# Reading a minibinder's interface with a GAF domain

The starting design is a helical minibinder of 76 residues, modelled against a GAF domain-containing protein from Silvanigrellales.

Target sequence: MIDSYLSSETDWLAQICNVTALLYESLREINWLGFYLLKEKELILGPFQGKMACTRIALDKGVCGAAATQLKTLRVDNVHKFEGHIACDSATFSELVIPLFYPNRKPAIETLIGVLDIDSPVFARFSETDQKGLEKIAELISSKISFPNAPKLFE

Starting design: MPLSEEEFERLLREIEEAVEEVESVEEAERLVEEFRERYPDIDFDEFVRMVVREQGSIDPKLLLFMVVYLLMRGRR

Folding the sequences together gives this model.
């Protein structure tokens, strides 16, 4: 017990709040960065930095919903050309959404934790290099942070 | 211990050079551990704050190092 207090933070919410702040402070030319966590059949607003956002996103809506259902990163150079875009913040021109999965599991809706969503007021803000780097960071987040249980596979 | 501007710049160069070869999360974790062991008196929280404050653009591999540090900090 004492070692836990003298070691790294273990509470998932505290950890992800600090990661959110660090990422937001470290990325230039973005206006929103945060997580939407899968709860039952929709994405629920989690920790974020930026202006007020949609609290719930259906799995068939927006870039976030599409990334969650397609189980892959979506890098959108112009959100206004994206079919089904949700206008939670009219200042956004580009968006990068990276799904997070419980570690050591194949990507699937059953292993989906949620998504990391990053918005920018700049057209085509996110390069392939940005995407690959942030995907590695998302992998780290999902492997080190003990998110609350997803629906169990054998219930 | 507080980081002088000279110590910050030296440390930043060392880390930037080291992260150039990082290709995986596991390699980044090992590297963070190595730097913390090499420099046990360095305040890496302050280092991270200085990077964020003073760099106009942060390389994704340096950012990965910083996130690894953030999630591993404490007695490490």
């Amino acid at each position: 017990m004492i070692d836990s207090y003298l070691s790294s933070e273990t509470d998932w919410l505290a950890q992800i709040c600090n990661v959110t702040a660090l990422l937001y402070e470290s990325l230039r030319e973005i206006n929103w960065l945060g997580f939407y966590l899968l709860k039952e059949k929709e994405l629920i607003l989690g920790p974020f930095q930026g202006k007020m956002a949609c609290t719930r996103i259906a799995l068939d809506k927006g870039v976030c919903g599409a990334a969650a259902t397609q189980l892959k990163t979506l890098r959108v150079d112009n959100v206004h050309k994206f079919e089904g875009h949700i206008a939670c913040d009219s200042a956004t021109f580009s968006e990068l959404v990276i799904p997070l999965f419980y570690p050591n599991r194949k990507p699937a809706i059953e292993t989906l934790i949620g998504v990391l969503d990053i918005d920018s007021p700049v057209f085509a803000r996110f390069s392939e290099t940005d995407q690959k780097g942030l995907e590695k960071i998302a992998e780290l987040i999902s492997s080190k942070i003990s998110f609350p249980n997803a629906p169990k596979l054998f219930e | 211990m507080p980081l002088s501007e000279e110590e910050f710049e030296r440390l930043l160069r060392e880390i930037e050079e080291a992260v150039e070869e990082v290709e995986s999360v596991e390699e980044a974790e090992r590297l963070v551990e190595e730097f913390r062991e090499r420099y046990p008196d360095i305040d890496f929280d302050e280092f991270v704050r200085m990077v964020v404050r003073e760099q106009g653009s942060i390389d994704p591999k340096l950012l990965l190092f910083m996130v690894v540090y953030l999630l591993m900090r404490g007695r490490r």

The binder lays helix 4, through L63, L64, M66, V67, V68, L70 and L71, across a largely hydrophobic surface that includes target V19, L22, L23, I137 and L140. On one side, binder helix 2 meets target E139, L140 and K144. On the other, the end of helix 3 and the following loop reach target E25, S26 and R28.

All structures and binding effects here are computed, not measured. Each trial is compared with the baseline, the best design up to that point.

## Trial 1: V52->S + R75->S

Q: What do serines do in helix 3 and the binder's tail?

A: Predicted affinity is far lower, and the model cannot place the binder reliably. Binder V52 had rested on target E25 and hydrogen-bonded through its backbone to R28, while binder R75 only grazed target S7. Lost packing may matter, but neither mutation is tested alone.

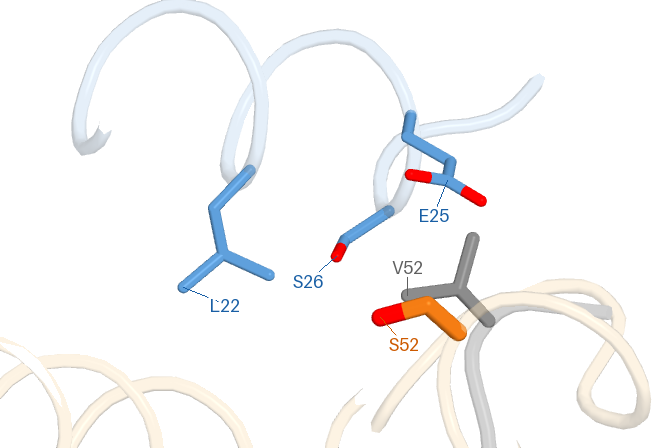
V52->S beside target L22, E25 and S26, with the old side chain gray, the new one orange and target residues blue. The close-ups each come from a single predicted structure, whose polar contacts are dashed; a bond that most other predictions lack is treated as absent in the text.

## Trial 2: P60->L + L64->Q

Q: How does helix 4 take one leucine added and another removed?

A: The pair is predicted to boost binding and becomes the baseline. Binder P60 had skimmed target T129 and G133, whereas leucine settles against D130, G133 and L134. Binder Q64 gives up leucine's packing on target K136 and I137. The gain plausibly comes from position 60, where a longer nonpolar side chain can cover the space that glycine leaves open.

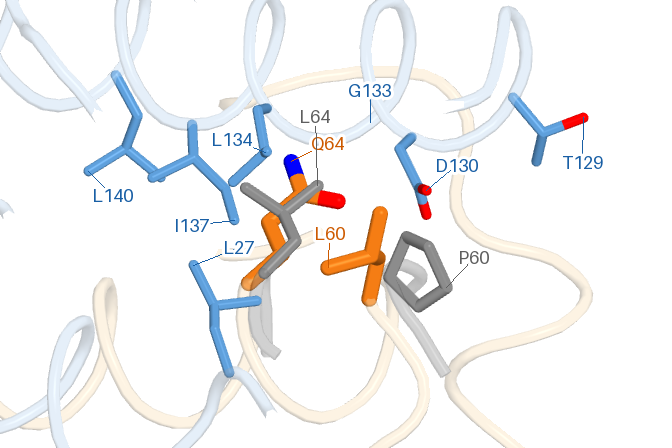
P60->L + L64->Q near target D130, G133, L134 and I137.

## Trial 3: E46->D + V52->P

Q: What follows from a shorter acid and a proline in helix 3?

A: This design is far inferior by the score. Binder position 46 has no lasting target contact either way. P52 loses valine's contact with target E25, although binder R53 forms a salt bridge there instead, and binder G56 loses its backbone hydrogen bond to target R28. Both substitutions can weaken helices, which may contribute.

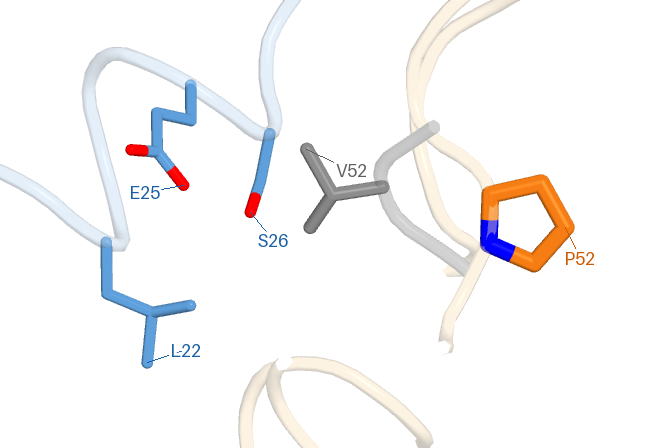
V52->P beside target L22, E25 and S26.

## Trial 4: L63->W + L70->S

Q: Can helix 4 trade two leucines for one large and one small residue?

A: The variant is predicted to bind much more weakly, with no dependable pose. Binder L63 had nestled among target L22, L23, S26 and I137, and binder L70 had covered target N18, V19 and L22. Tryptophan may crowd the first site, while serine probably leaves the second bare.

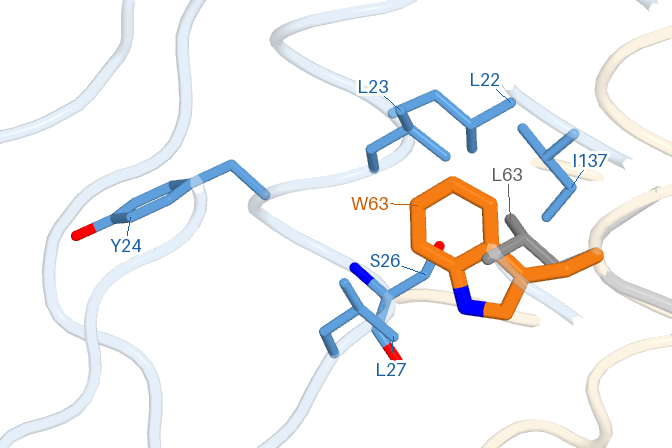
L63->W, overlaid on the earlier design's pose, among target L22, L23, S26 and I137.

## Trial 5: E29->Y + L63->Q

Q: What about tyrosine in helix 2 with glutamine in helix 4?

A: Together they are predicted to diminish binding sharply, leaving the binder's placement uncertain. Tyrosine cannot make binder E29's salt bridge with target K144, and glutamine brings a polar amide to the oily site around target L23 and I137. Either could be costly.

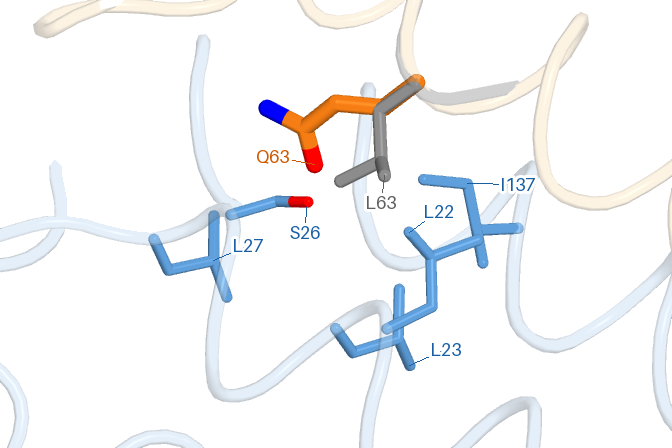
L63->Q, overlaid on the earlier design's pose, near target L22, L23 and I137.

## Trial 6: L60->E + R75->I

Q: Suppose helix 4 gains a charge and the tail loses one?

A: Predicted affinity falls steeply, and no convincing pose emerges. Removing binder R75 should ease repulsion from target K144. Suspicion therefore falls on binder E60, which would put an acid beside target D130 and sacrifice leucine's fit against L134.

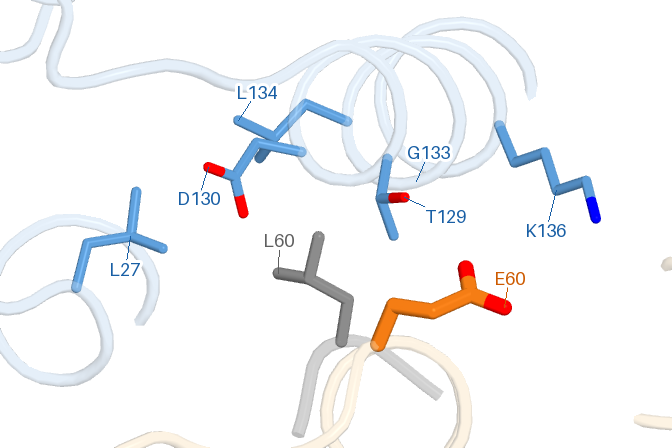
L60->E near target D130, G133 and L134.

## Trial 7: V68->I + L70->H

Q: How do isoleucine and histidine fare late in helix 4?

A: By the score, the pair is greatly inferior. Binder I68 still leans on target L140, as valine did, but binder H70 loses hold of target N18, V19 and L22. The polar ring seems a poor substitute for leucine on that patch.

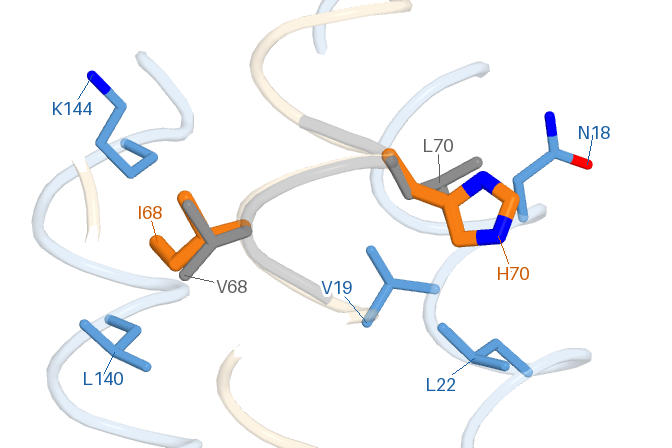
V68->I + L70->H with target N18, V19, L22 and L140.

## Trial 8: I58->Y + Q64->I

Q: What happens with an aromatic loop residue and isoleucine in helix 4?

A: Much weaker binding is predicted. Binder Y58 keeps the contact with target S26, and binder I64 engages target K136 and I137 more fully than glutamine did. Elsewhere, binder G56 loses its bond to target R28, and binder L71 leaves target Q15. These shifts hint at a disturbed fit without identifying the cause.

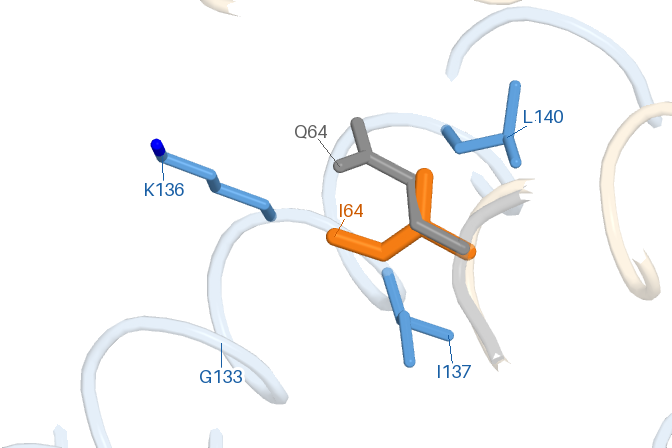
Q64->I beside target K136, I137 and L140.

## Trial 9: Q64->L + M66->L

Q: And two more leucines in helix 4?

A: They are predicted to diminish binding. Binder L64 presses on target I137 and L140, which glutamine only brushed, but binder L66 scarcely reaches target L22, where methionine sat firmly. Losing methionine's reach may outweigh the new packing.

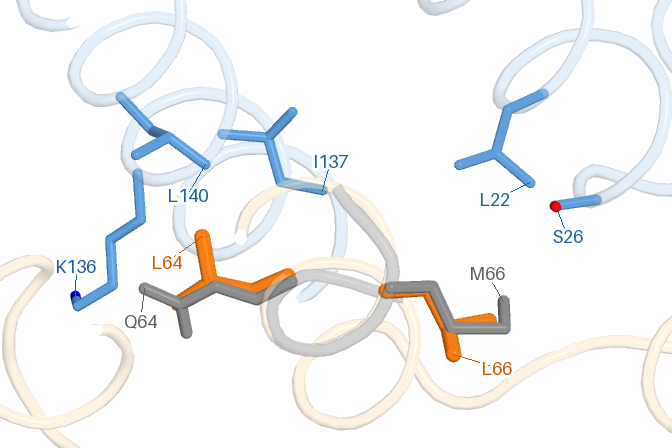
Q64->L + M66->L with target L22, I137 and L140.

## Trial 10: M66->L + V68->A

Q: What if the same mutation at 66 comes with alanine two residues along?

A: Predicted affinity is about unchanged, so the baseline stays. Binder L66 again falls short of target L22, so that loss need not be costly, while binder A68 still meets target L140. In the loop, binder I58 gains a backbone hydrogen bond with target S26 as binder G56 loses its bond to target R28.

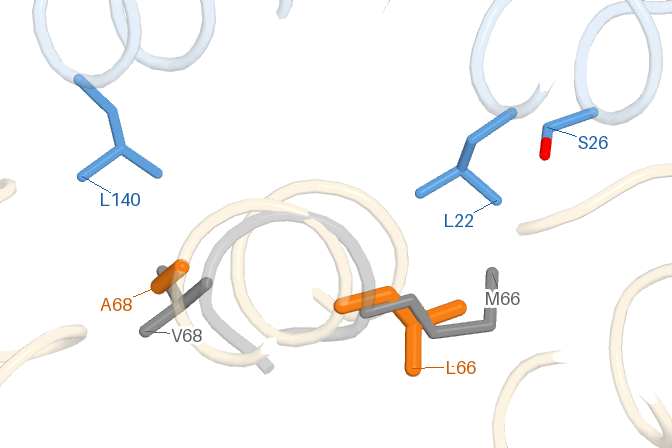
M66->L + V68->A near target L22, S26 and L140.

## Trial 11: V25->P + V68->A

Q: How does that alanine combine with proline in helix 2?

A: This design is predicted to bind more tightly, and both mutations carry forward. Binder P25 adds target E139 to valine's contact with L140. Binder A68 keeps touching target L140, and binder V67 now rests on target I137 and L140. Proline often suits the start of a helix, and alanine may let helix 4 sit closer, but their contributions cannot be separated.

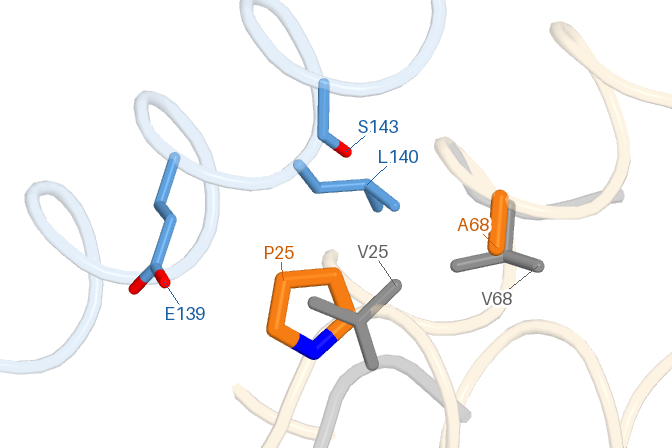
V25->P + V68->A beside target E139, L140 and S143.

## Trial 12: G56->E + Q64->L

Q: What does a loop glutamate do alongside the original leucine at 64?

A: Predicted affinity is higher, making this the baseline. Binder L64 spans target K136, I137 and L140, where glutamine engaged only I137, though binder A68 loses touch with target L140. Binder E56 keeps the backbone hydrogen bond to target R28; its charge may help, but no salt bridge appears. Since Q64->L also featured in the inferior design of trial 9, its value may depend on its companions.

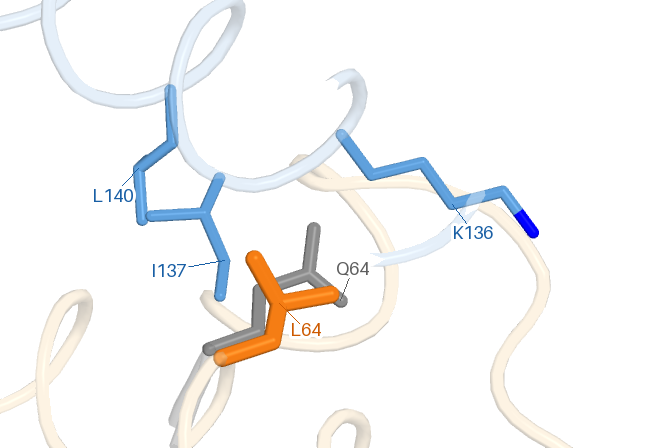
Q64->L against target K136, I137 and L140.

## Trial 13: V52->P + I58->V

Q: How does proline in helix 3 fare with a smaller loop residue?

A: The variant is roughly level by the score and is not kept. Binder R53 again replaces position 52 against target E25. Binder V58 still touches target S26 and adds a backbone hydrogen bond there, perhaps offsetting the bonds that binder Q55 and E56 lose to target R28. Unlike trial 3, this suggests that V52 is dispensable in some settings.

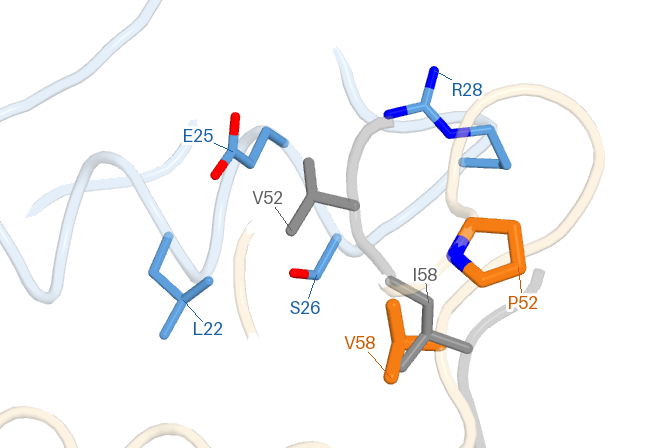
V52->P + I58->V near target E25, S26 and R28.

## Trial 14: S57->G + L71->M

Q: What comes of more flexible residues in the loop and helix 4?

A: The pair is predicted to bind more weakly. Binder M71 retains target V19, K144 and I145 but loses I141, and swaps packing on Q15 for a backbone hydrogen bond. Binder position 57 makes only glancing contact either way, yet its neighbours Q55 and E56 release target R28. A looser loop or a less snug methionine could be responsible.

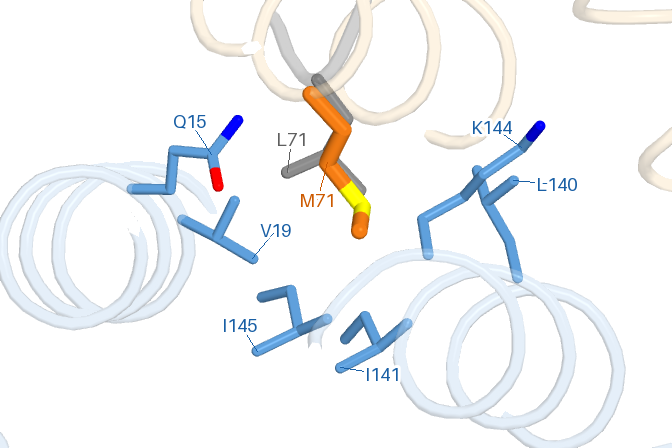
L71->M among target Q15, V19, I141, K144 and I145.

## Trial 15: E27->D + E37->D

Q: Does shortening two acids in helix 2 matter?

A: Predicted binding hardly moves, and the baseline stands. Neither position holds a lasting target contact, which probably explains the tolerance, even though binder E23 loses a backbone hydrogen bond to target K136.

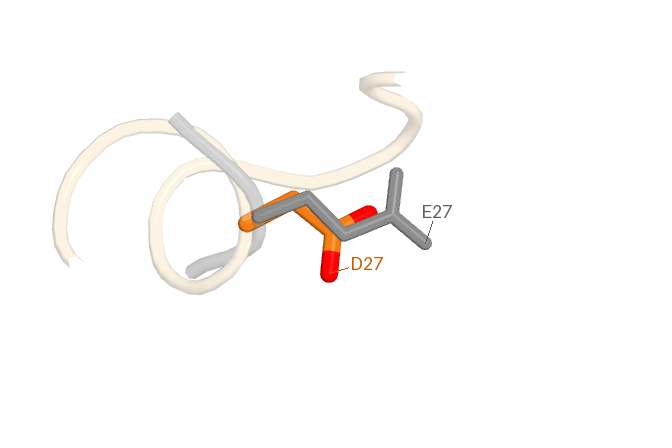
E27->D, with no target residue close enough to be drawn.

## Trial 16: E23->P + L60->K

Q: What about proline before helix 2 and lysine in helix 4?

A: The result is inferior by the score. Binder P23 loses the backbone hydrogen bond to target K136. Binder K60 touches target L27, G133 and L134 and forms a salt bridge with D130, but also approaches positively charged target R125. Repulsion or the lost bond may outweigh the bridge.

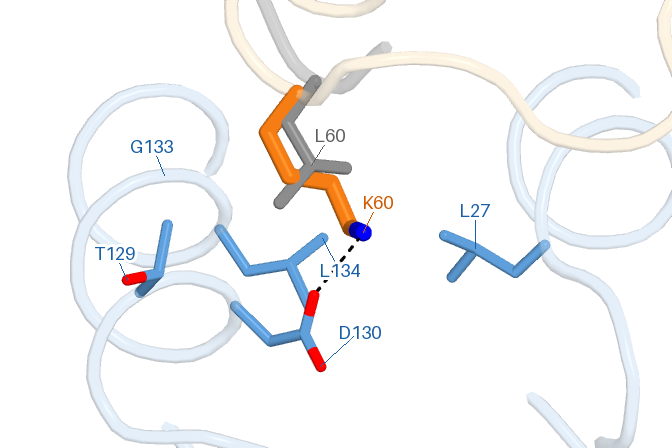
L60->K near target L27, D130, G133 and L134.

## The final design

The overall best comes from trial 12, with a confidently modelled interface and far higher predicted affinity than the start. It carries V25->P + G56->E + P60->L + V68->A, with L64 restored.

Final design: MPLSEEEFERLLREIEEAVEEVESPEEAERLVEEFRERYPDIDFDEFVRMVVREQESIDLKLLLFMVAYLLMRGRR

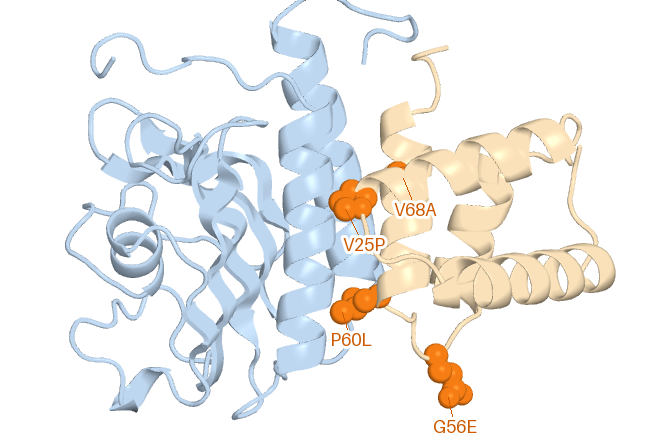
The final complex, with the target pale blue, the binder pale orange and side chains that differ from the start as orange spheres.

## What this target wants

The predictions favor a helix with a medium-sized aliphatic face: binder L60 against target G133 and L134, L63 against L23 and I137, V67 against V19 and L140, L70 against V19 and L22, and L71 against I141 and I145. Binder L64 extends that face in the best design, although glutamine is tolerated, and alanine suffices at 68.

At the edges, they favor binder P25 against target E139 and L140, binder E29 paired with target K144, and a loop whose backbone bonds to target R28 or S26.

Designs with a charge at binder position 60, tryptophan or glutamine at 63, or a polar residue at 70 are all predicted to bind more weakly, so these are the choices to avoid. Because every trial pairs mutations, each single-position preference remains an inference.